User: The target is a DUF4251 domain-containing protein from Flavobacteriaceae.

Target sequence: MNKFIVITVLLFSMYSSKNNNKIESAIDYKGIIIENAEYTMQIDIEKAENNLANLIVKMELKNGSHFISPNYKGNASGKFHMDLGDYTAIDFNGNIKEFPKSKLVSGPEGFGNHKANWVTTNTSYTQAINIKSKEDFEVFGRVKFVIEPKCTLEVTTFGIVSKNGILTITSPKC

Starting minibinder: SMFLVTLYVDFDDLEVYLHLYQYDEKRGRFIWRKDRIKNISEDVTLEELIEFAEQTRDDWLNQ

Every structure and binding effect discussed here is a computational prediction, not a measurement.

In the first round, would the binder mutations D10P, D35L and L46H be a gain or a loss for binding?

Reply: A large predicted loss, with no reliable bound structure. Binder D10 had a salt bridge with target K103, D35 a hydrogen bond to target S124, and L46 packed against target I7. The mutations remove both carboxylates and put proline, a poor strand former, into the first strand. Any of these could contribute, and the starting design remains the baseline.

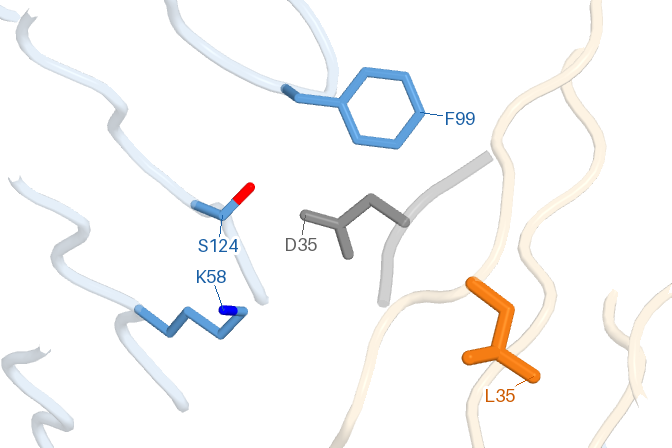
D35L laid onto the earlier pose near target K58, F99 and S124, with the old side chain gray, the new one orange and target residues blue. The close-ups each come from a single predicted structure, whose polar contacts are dashed; the discussion ignores those that don't recur across predictions.

User: Do Y8R, F11V and R29H reduce the binder's affinity?

Reply: Yes, predicted affinity drops sharply, and no convincing complex forms. Binder Y8 lay against target F4 and V6, F11 against target I5, and R29 paired with target E35. Arginine puts a charge on a greasy patch, valine has less reach, and mostly neutral histidine is a poor salt-bridge partner.

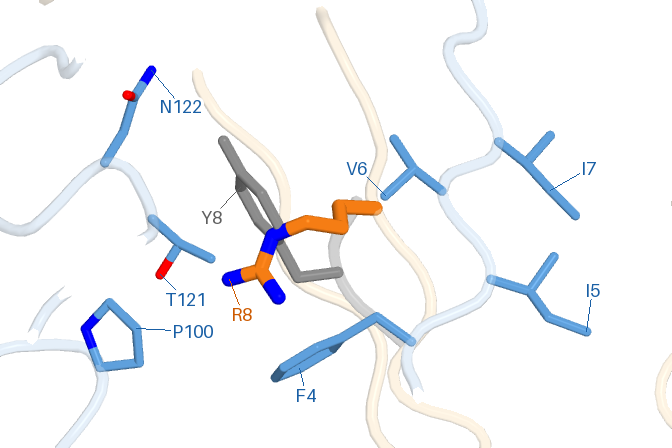
Y8R beside target F4, V6 and P100.

User: What happens to affinity when L7K and Y21E are introduced?

Reply: Predicted affinity falls steeply, leaving the binding mode uncertain. Binder L7 sits in the first strand, where it made backbone hydrogen bonds and side-chain contact with target I7. Y21, in the second strand, hydrogen-bonded to target N122. Charges probably suit one or both sites poorly.

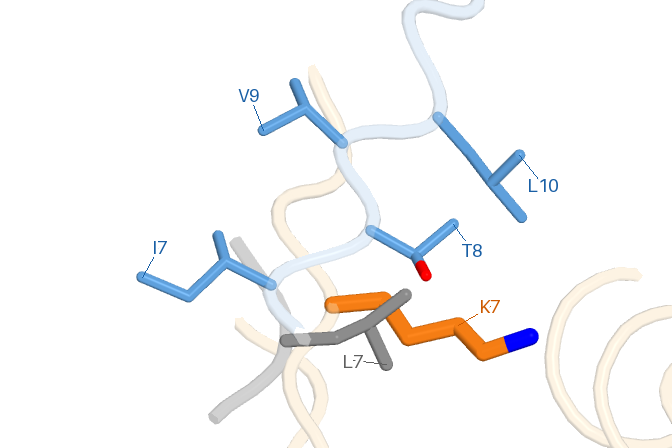
L7K near target I7 and V9.

User: Would T6N and I37M likely compromise the binder's hold?

Reply: Unlikely; the predicted hold tightens, and this becomes the baseline. Binder T6 only grazed the target's strand, whereas asparagine's amide hydrogen-bonds to target T8. M37 gives up isoleucine's contact with target F99, while binder D35 gains a salt bridge with target K58. The new polar bonds plausibly help, though neither mutation is tested alone.

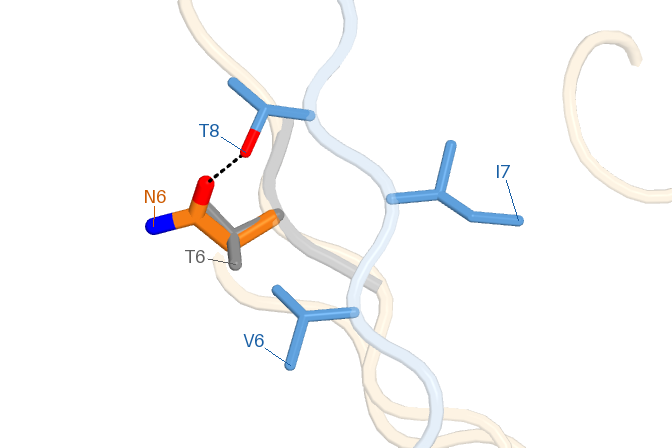
T6N alongside target V6, I7 and T8.

User: Does binding survive N6A, D35N and R57H intact?

Reply: No, it weakens greatly in the prediction. Alanine cannot hydrogen-bond to target T8. N35 keeps the bond to target S124 but, being neutral, loses the salt bridge with target K58. In the binder's helix, R57 packed against target L11 and bonded to the backbone of target F12, and the shorter histidine does neither.

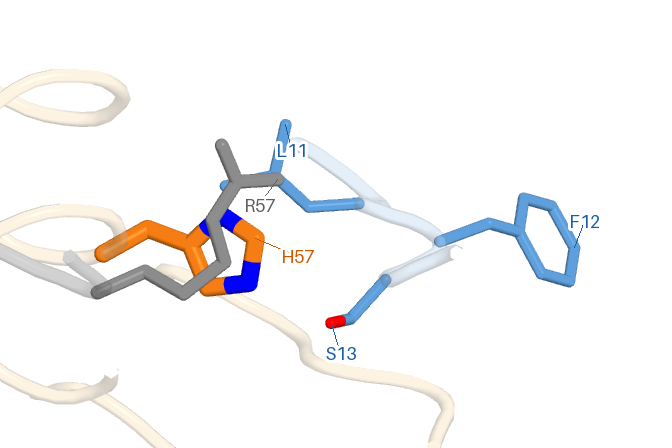
R57H near target L11, F12 and S13.

User: Is binding lost with L7F and I31N?

Reply: Yes, predicted binding declines. Binder F7 keeps its contacts with target I7 and also reaches target V9, and N31 still touches target Y29. However, the binder's helix loses packing, L46 against target I7 and R57 against target L11. The bulkier ring may disturb how that helix sits.

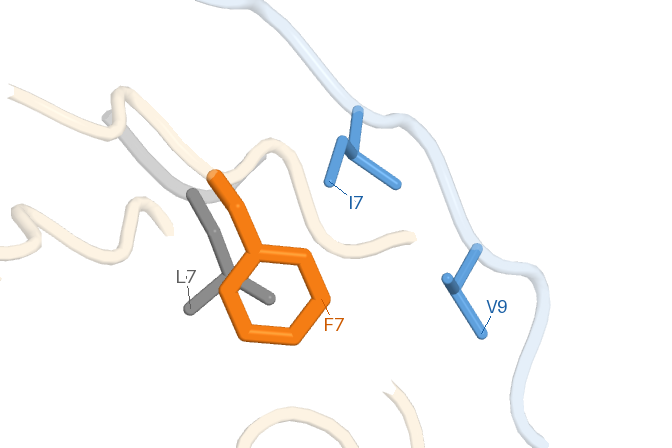
L7F against target I7 and V9.

User: Would F3Y, L7E and R29E be a gain or a loss?

Reply: A predicted loss. Binder Y3 keeps its contacts with target L11 and adds S13, and E7 still pairs with target I7, though it brings a charge to a hydrophobic neighbor. The clearest chemical problem is E29, which replaces the salt bridge to target E35 with two negative charges close together.

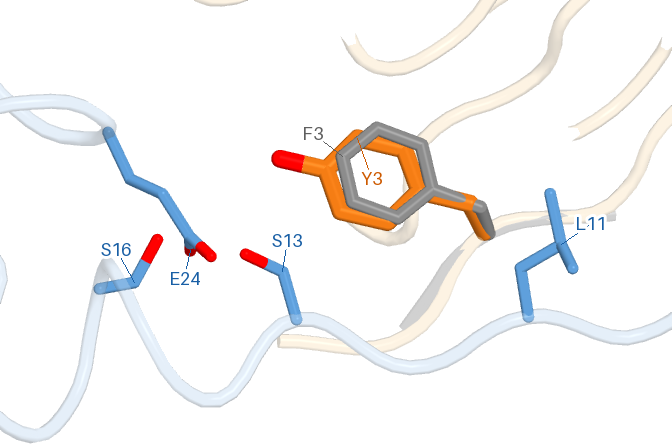
F3Y beside target L11 and S13.

User: Do Y21H and N62Q reduce affinity?

Reply: No, predicted affinity increases, and both mutations enter the baseline. Binder Y21 by now packed against target E60 and hydrogen-bonded to it, and the smaller histidine keeps just the bond. Position 62, in the helix, has no lasting target contact either way, and binder D35 loses its salt bridge. The contacts do not explain this gain.

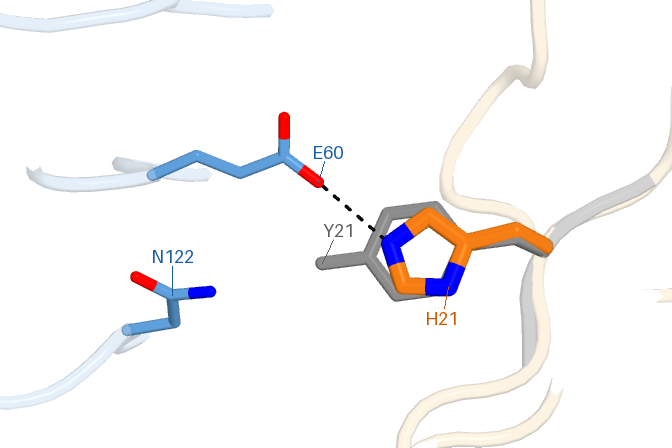
Y21H near target E60 and N122.

User: What happens to affinity with L7V and R33W?

Reply: It falls in the prediction. Binder V7 retains the contacts with target I7. In the third strand, W33 spreads over target A26 through Y29 but loses arginine's hydrogen bond to the backbone of target I27. That bond, or leucine's fuller shape, may matter more than the added surface.

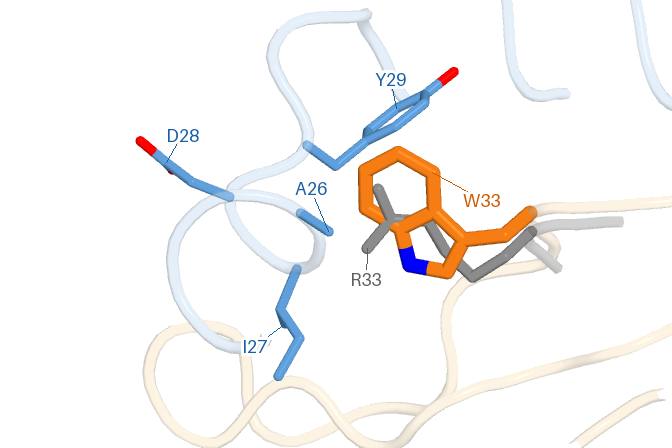
R33W against target A26, I27, D28 and Y29.

User: Would Y23W, W32F and Q62N likely compromise the hold?

Reply: Unlikely; the modelled hold tightens, making this the baseline. Binder F32 keeps the backbone bond to target Q42 and the packing on K58 and S124, while trading target E60, N122 and T123 for I56. Binder H19 now reaches target K58 and the backbone of F99. The smaller ring may let this region settle better. Positions 23 and 62 make no steady target contact, but indirect contributions remain possible.

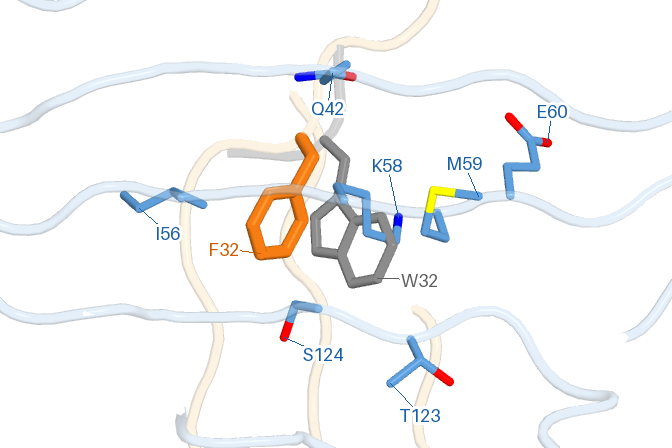
W32F among target Q42, I56, K58 and S124.

User: Does binding survive F3W and M37L intact?

Reply: Yes, predicted binding is about the same, so the baseline stays. Binder W3 keeps its hold on target L11, touches F12 and hydrogen-bonds to S13, although binder R57 loses its packing on L11. M37 rests on target F99 in the current baseline, and leucine, similarly hydrophobic, does likewise.

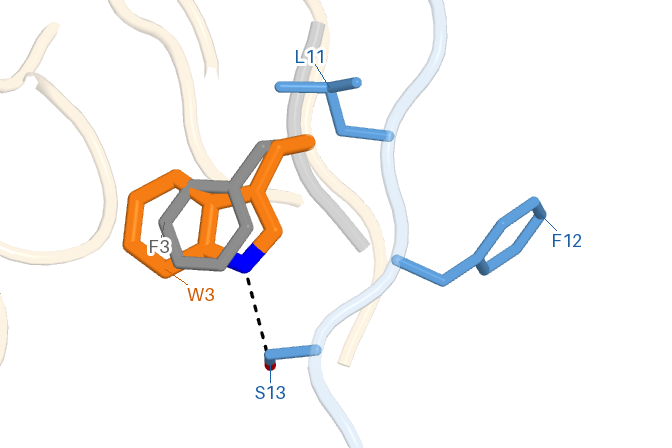
F3W beside target L11, F12 and S13.

User: Is binding lost with Y17Q, D35F and Q63D?

Reply: Yes, predicted binding declines sharply and the binder shifts position. Its Y17 lay against target F4, F99 and P100, which glutamine leaves behind. F35 cannot make aspartate's hydrogen bond to target S124 and lies instead against target I45, E46, N54 and I56. Position 63 has little contact either way. The large ring at a polar site may drive the shift.

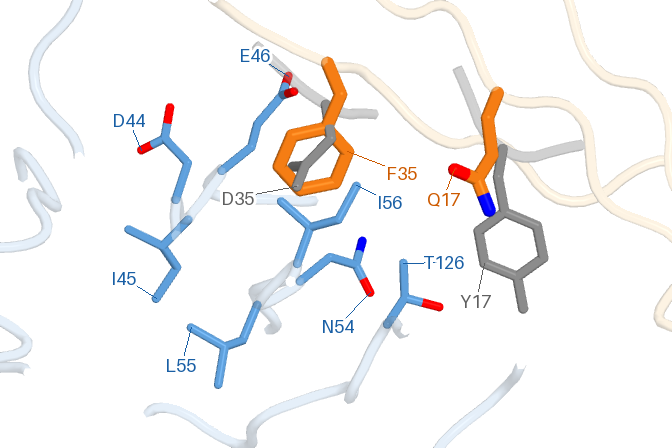
D35F and Y17Q, with the old binder laid onto the new pose, near target I45, E46, N54, I56 and T126.

User: Would F30Q and R33F be a gain or a loss?

Reply: A loss, as modelled. Binder position 30 hardly meets the target with either residue. F33 gives up arginine's packing on target Y29 and makes a backbone bond to target K58, while binder K26 loses its salt bridge with target D28. As with tryptophan, an aromatic may suit this loop less well than flexible, charged arginine.

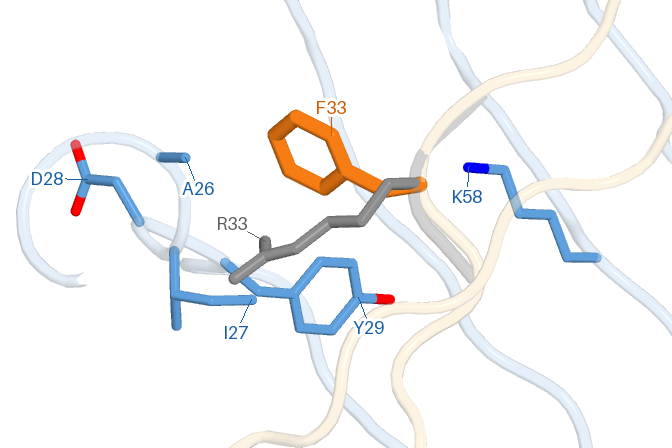
R33F near target D28, Y29 and K58.

User: Do Q22Y and F32T reduce affinity?

Reply: Yes, predicted affinity decreases greatly, with no dependable bound arrangement. Binder Q22 only brushed target A26 and I27, while F32 packed against target I56, K58 and S124. Threonine is probably too small to fill that space, though tyrosine's added bulk could also interfere.

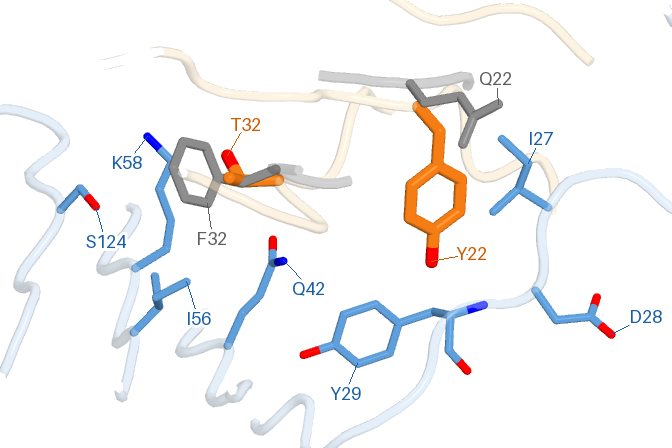
F32T and Q22Y near target I27, Q42, I56, K58 and S124.

User: What happens to affinity with R29Y, F32A and R57L?

Reply: Predicted affinity collapses, and the binder finds no clear placement. Tyrosine cannot form a salt bridge with target E35, alanine removes the ring against target I56 and K58, and leucine's side chain cannot bond to the backbone of target F12. The blame cannot be divided among them.

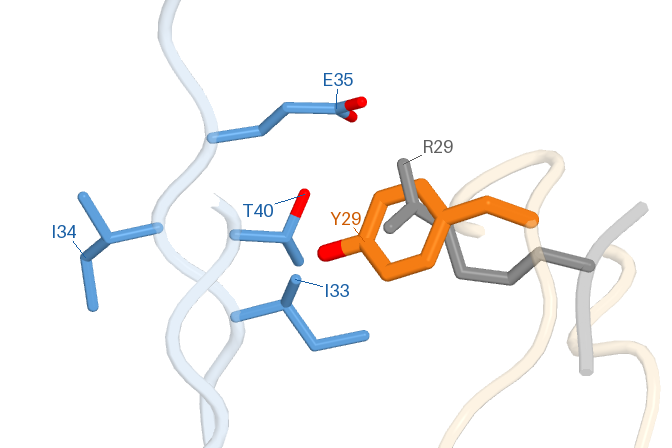
R29Y laid onto the earlier pose near target I33, E35 and T40.

User: Would D35Q and L61K likely compromise the hold?

Reply: Yes, severely in the prediction, which yields no trustworthy complex. Binder D35 touched target F99 and hydrogen-bonded to S124, whereas L61 only skimmed target S13. Every replacement of D35 so far accompanies a large loss, suggesting that its short, charged side chain matters, although it never changes alone.

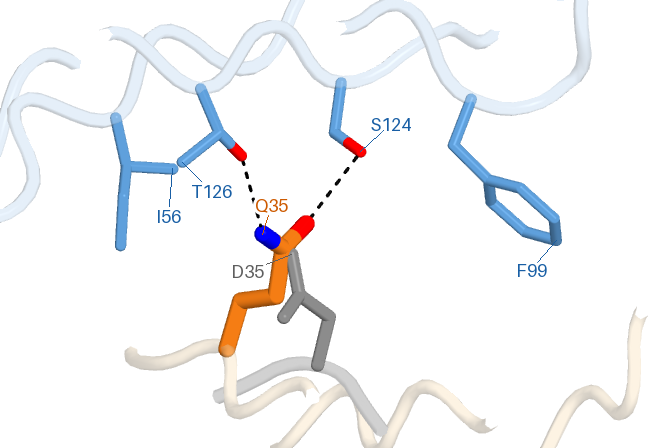
D35Q near target I56, F99, S124 and T126.

User: Does binding survive R33T and L46V intact?

Reply: No, predicted binding weakens greatly. Binder T33 no longer packs against target Y29, and V46 no longer reaches target I7. Binder F32 and D35 also lose packing, on target I56 and F99 respectively. Both new side chains seem too short to do their predecessors' work.

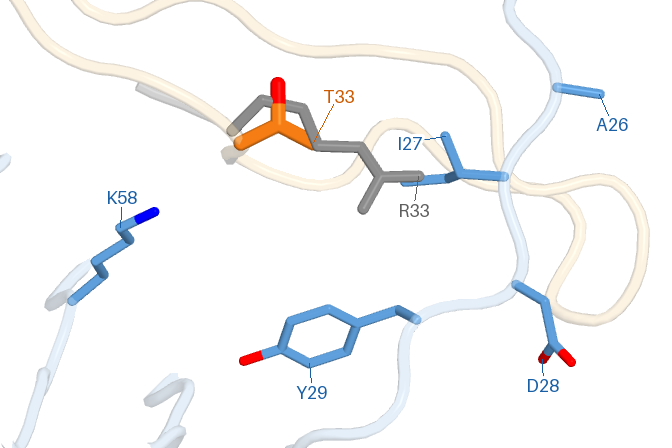
R33T near target I27, Y29 and K58.

User: Is binding lost with F3H and Y17A?

Reply: No, it is predicted to be roughly preserved, and the baseline stays. Binder H3 stops packing on target L11 but keeps the backbone pairing. A17 loses target F4 yet still touches F99 and P100. Binder F11 and D12 gain bonds to the backbone of target K3, which may compensate. Neither original ring appears essential.

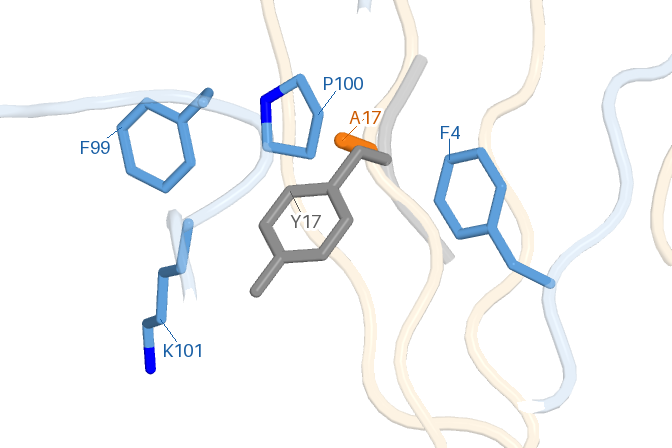
Y17A near target F4, F99 and P100.

User: Would N6L and D13T be a gain or a loss?

Reply: A large predicted loss, without a credible bound structure. Leucine cannot make binder N6's hydrogen bond to target T8, and threonine cannot make D13's salt bridge with target K103. Either missing polar link could be responsible.

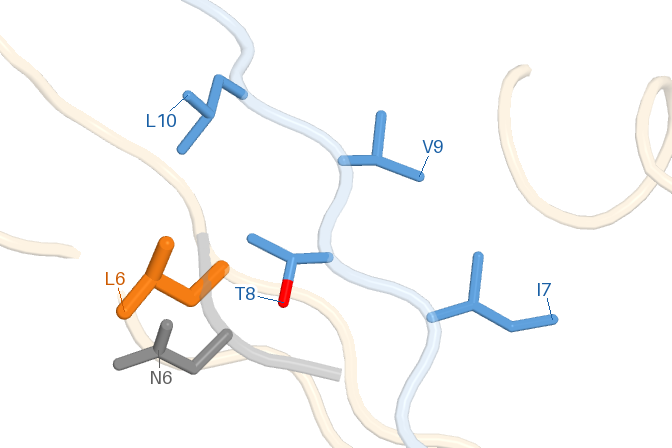
N6L alongside target I7, T8, V9 and L10.

User: Which design is best overall?

Reply: The baseline from round ten, which carries T6N, Y21H, Y23W, W32F and I37M. It is predicted to bind far better than the start, with a confidently modelled interface.

Final sequence: SMFLVNLYVDFDDLEVYLHLHQWDEKRGRFIFRKDRMKNISEDVTLEELIEFAEQTRDDWLNQ

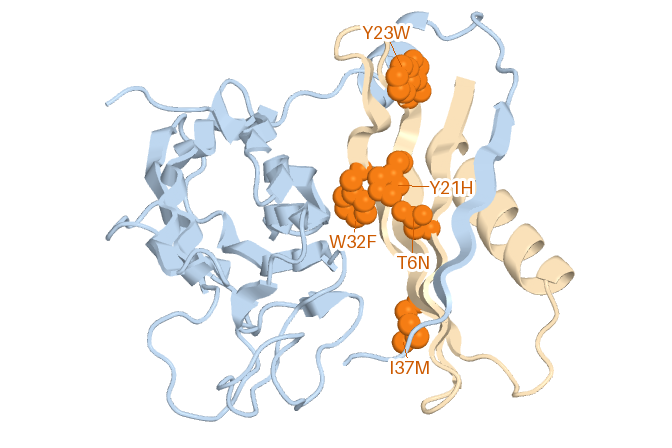
The final complex, with the target pale blue, the binder pale orange and the side chains that differ from the start as orange spheres.

User: What does this target want from a binder?

Reply: The predictions favor a first strand that pairs backbone to backbone with target I5 through S13. Along it, they favor asparagine at binder position 6 for target T8, leucine at 7 for target I7, and tyrosine at 8 for target F4 and V6. Aspartates at 10 and 13 meet target K103. The helix supports this strand with L46 against target I7 and a long arginine at 57 reaching target L11 and F12.

In the third strand, they favor arginine at 29 for target E35, phenylalanine at 32 against target I56 and K58, arginine at 33 on target Y29, and aspartate at 35 for target S124. Histidine at 21 supplies another hydrogen bond, to target K58. Positions 3 and 17 appear tolerant, and 37 accepts methionine or leucine against target F99.

The designs that fare worse suggest avoiding charge or altered bulk at 7, nonpolar residues at 6, an acid facing target E35, small residues at 32, shorter ones at 46 and 57, and replacements for R33 or D35. Because the mutations come in groups, each of these preferences is an inference, and extra contact alone does not ensure better predicted binding.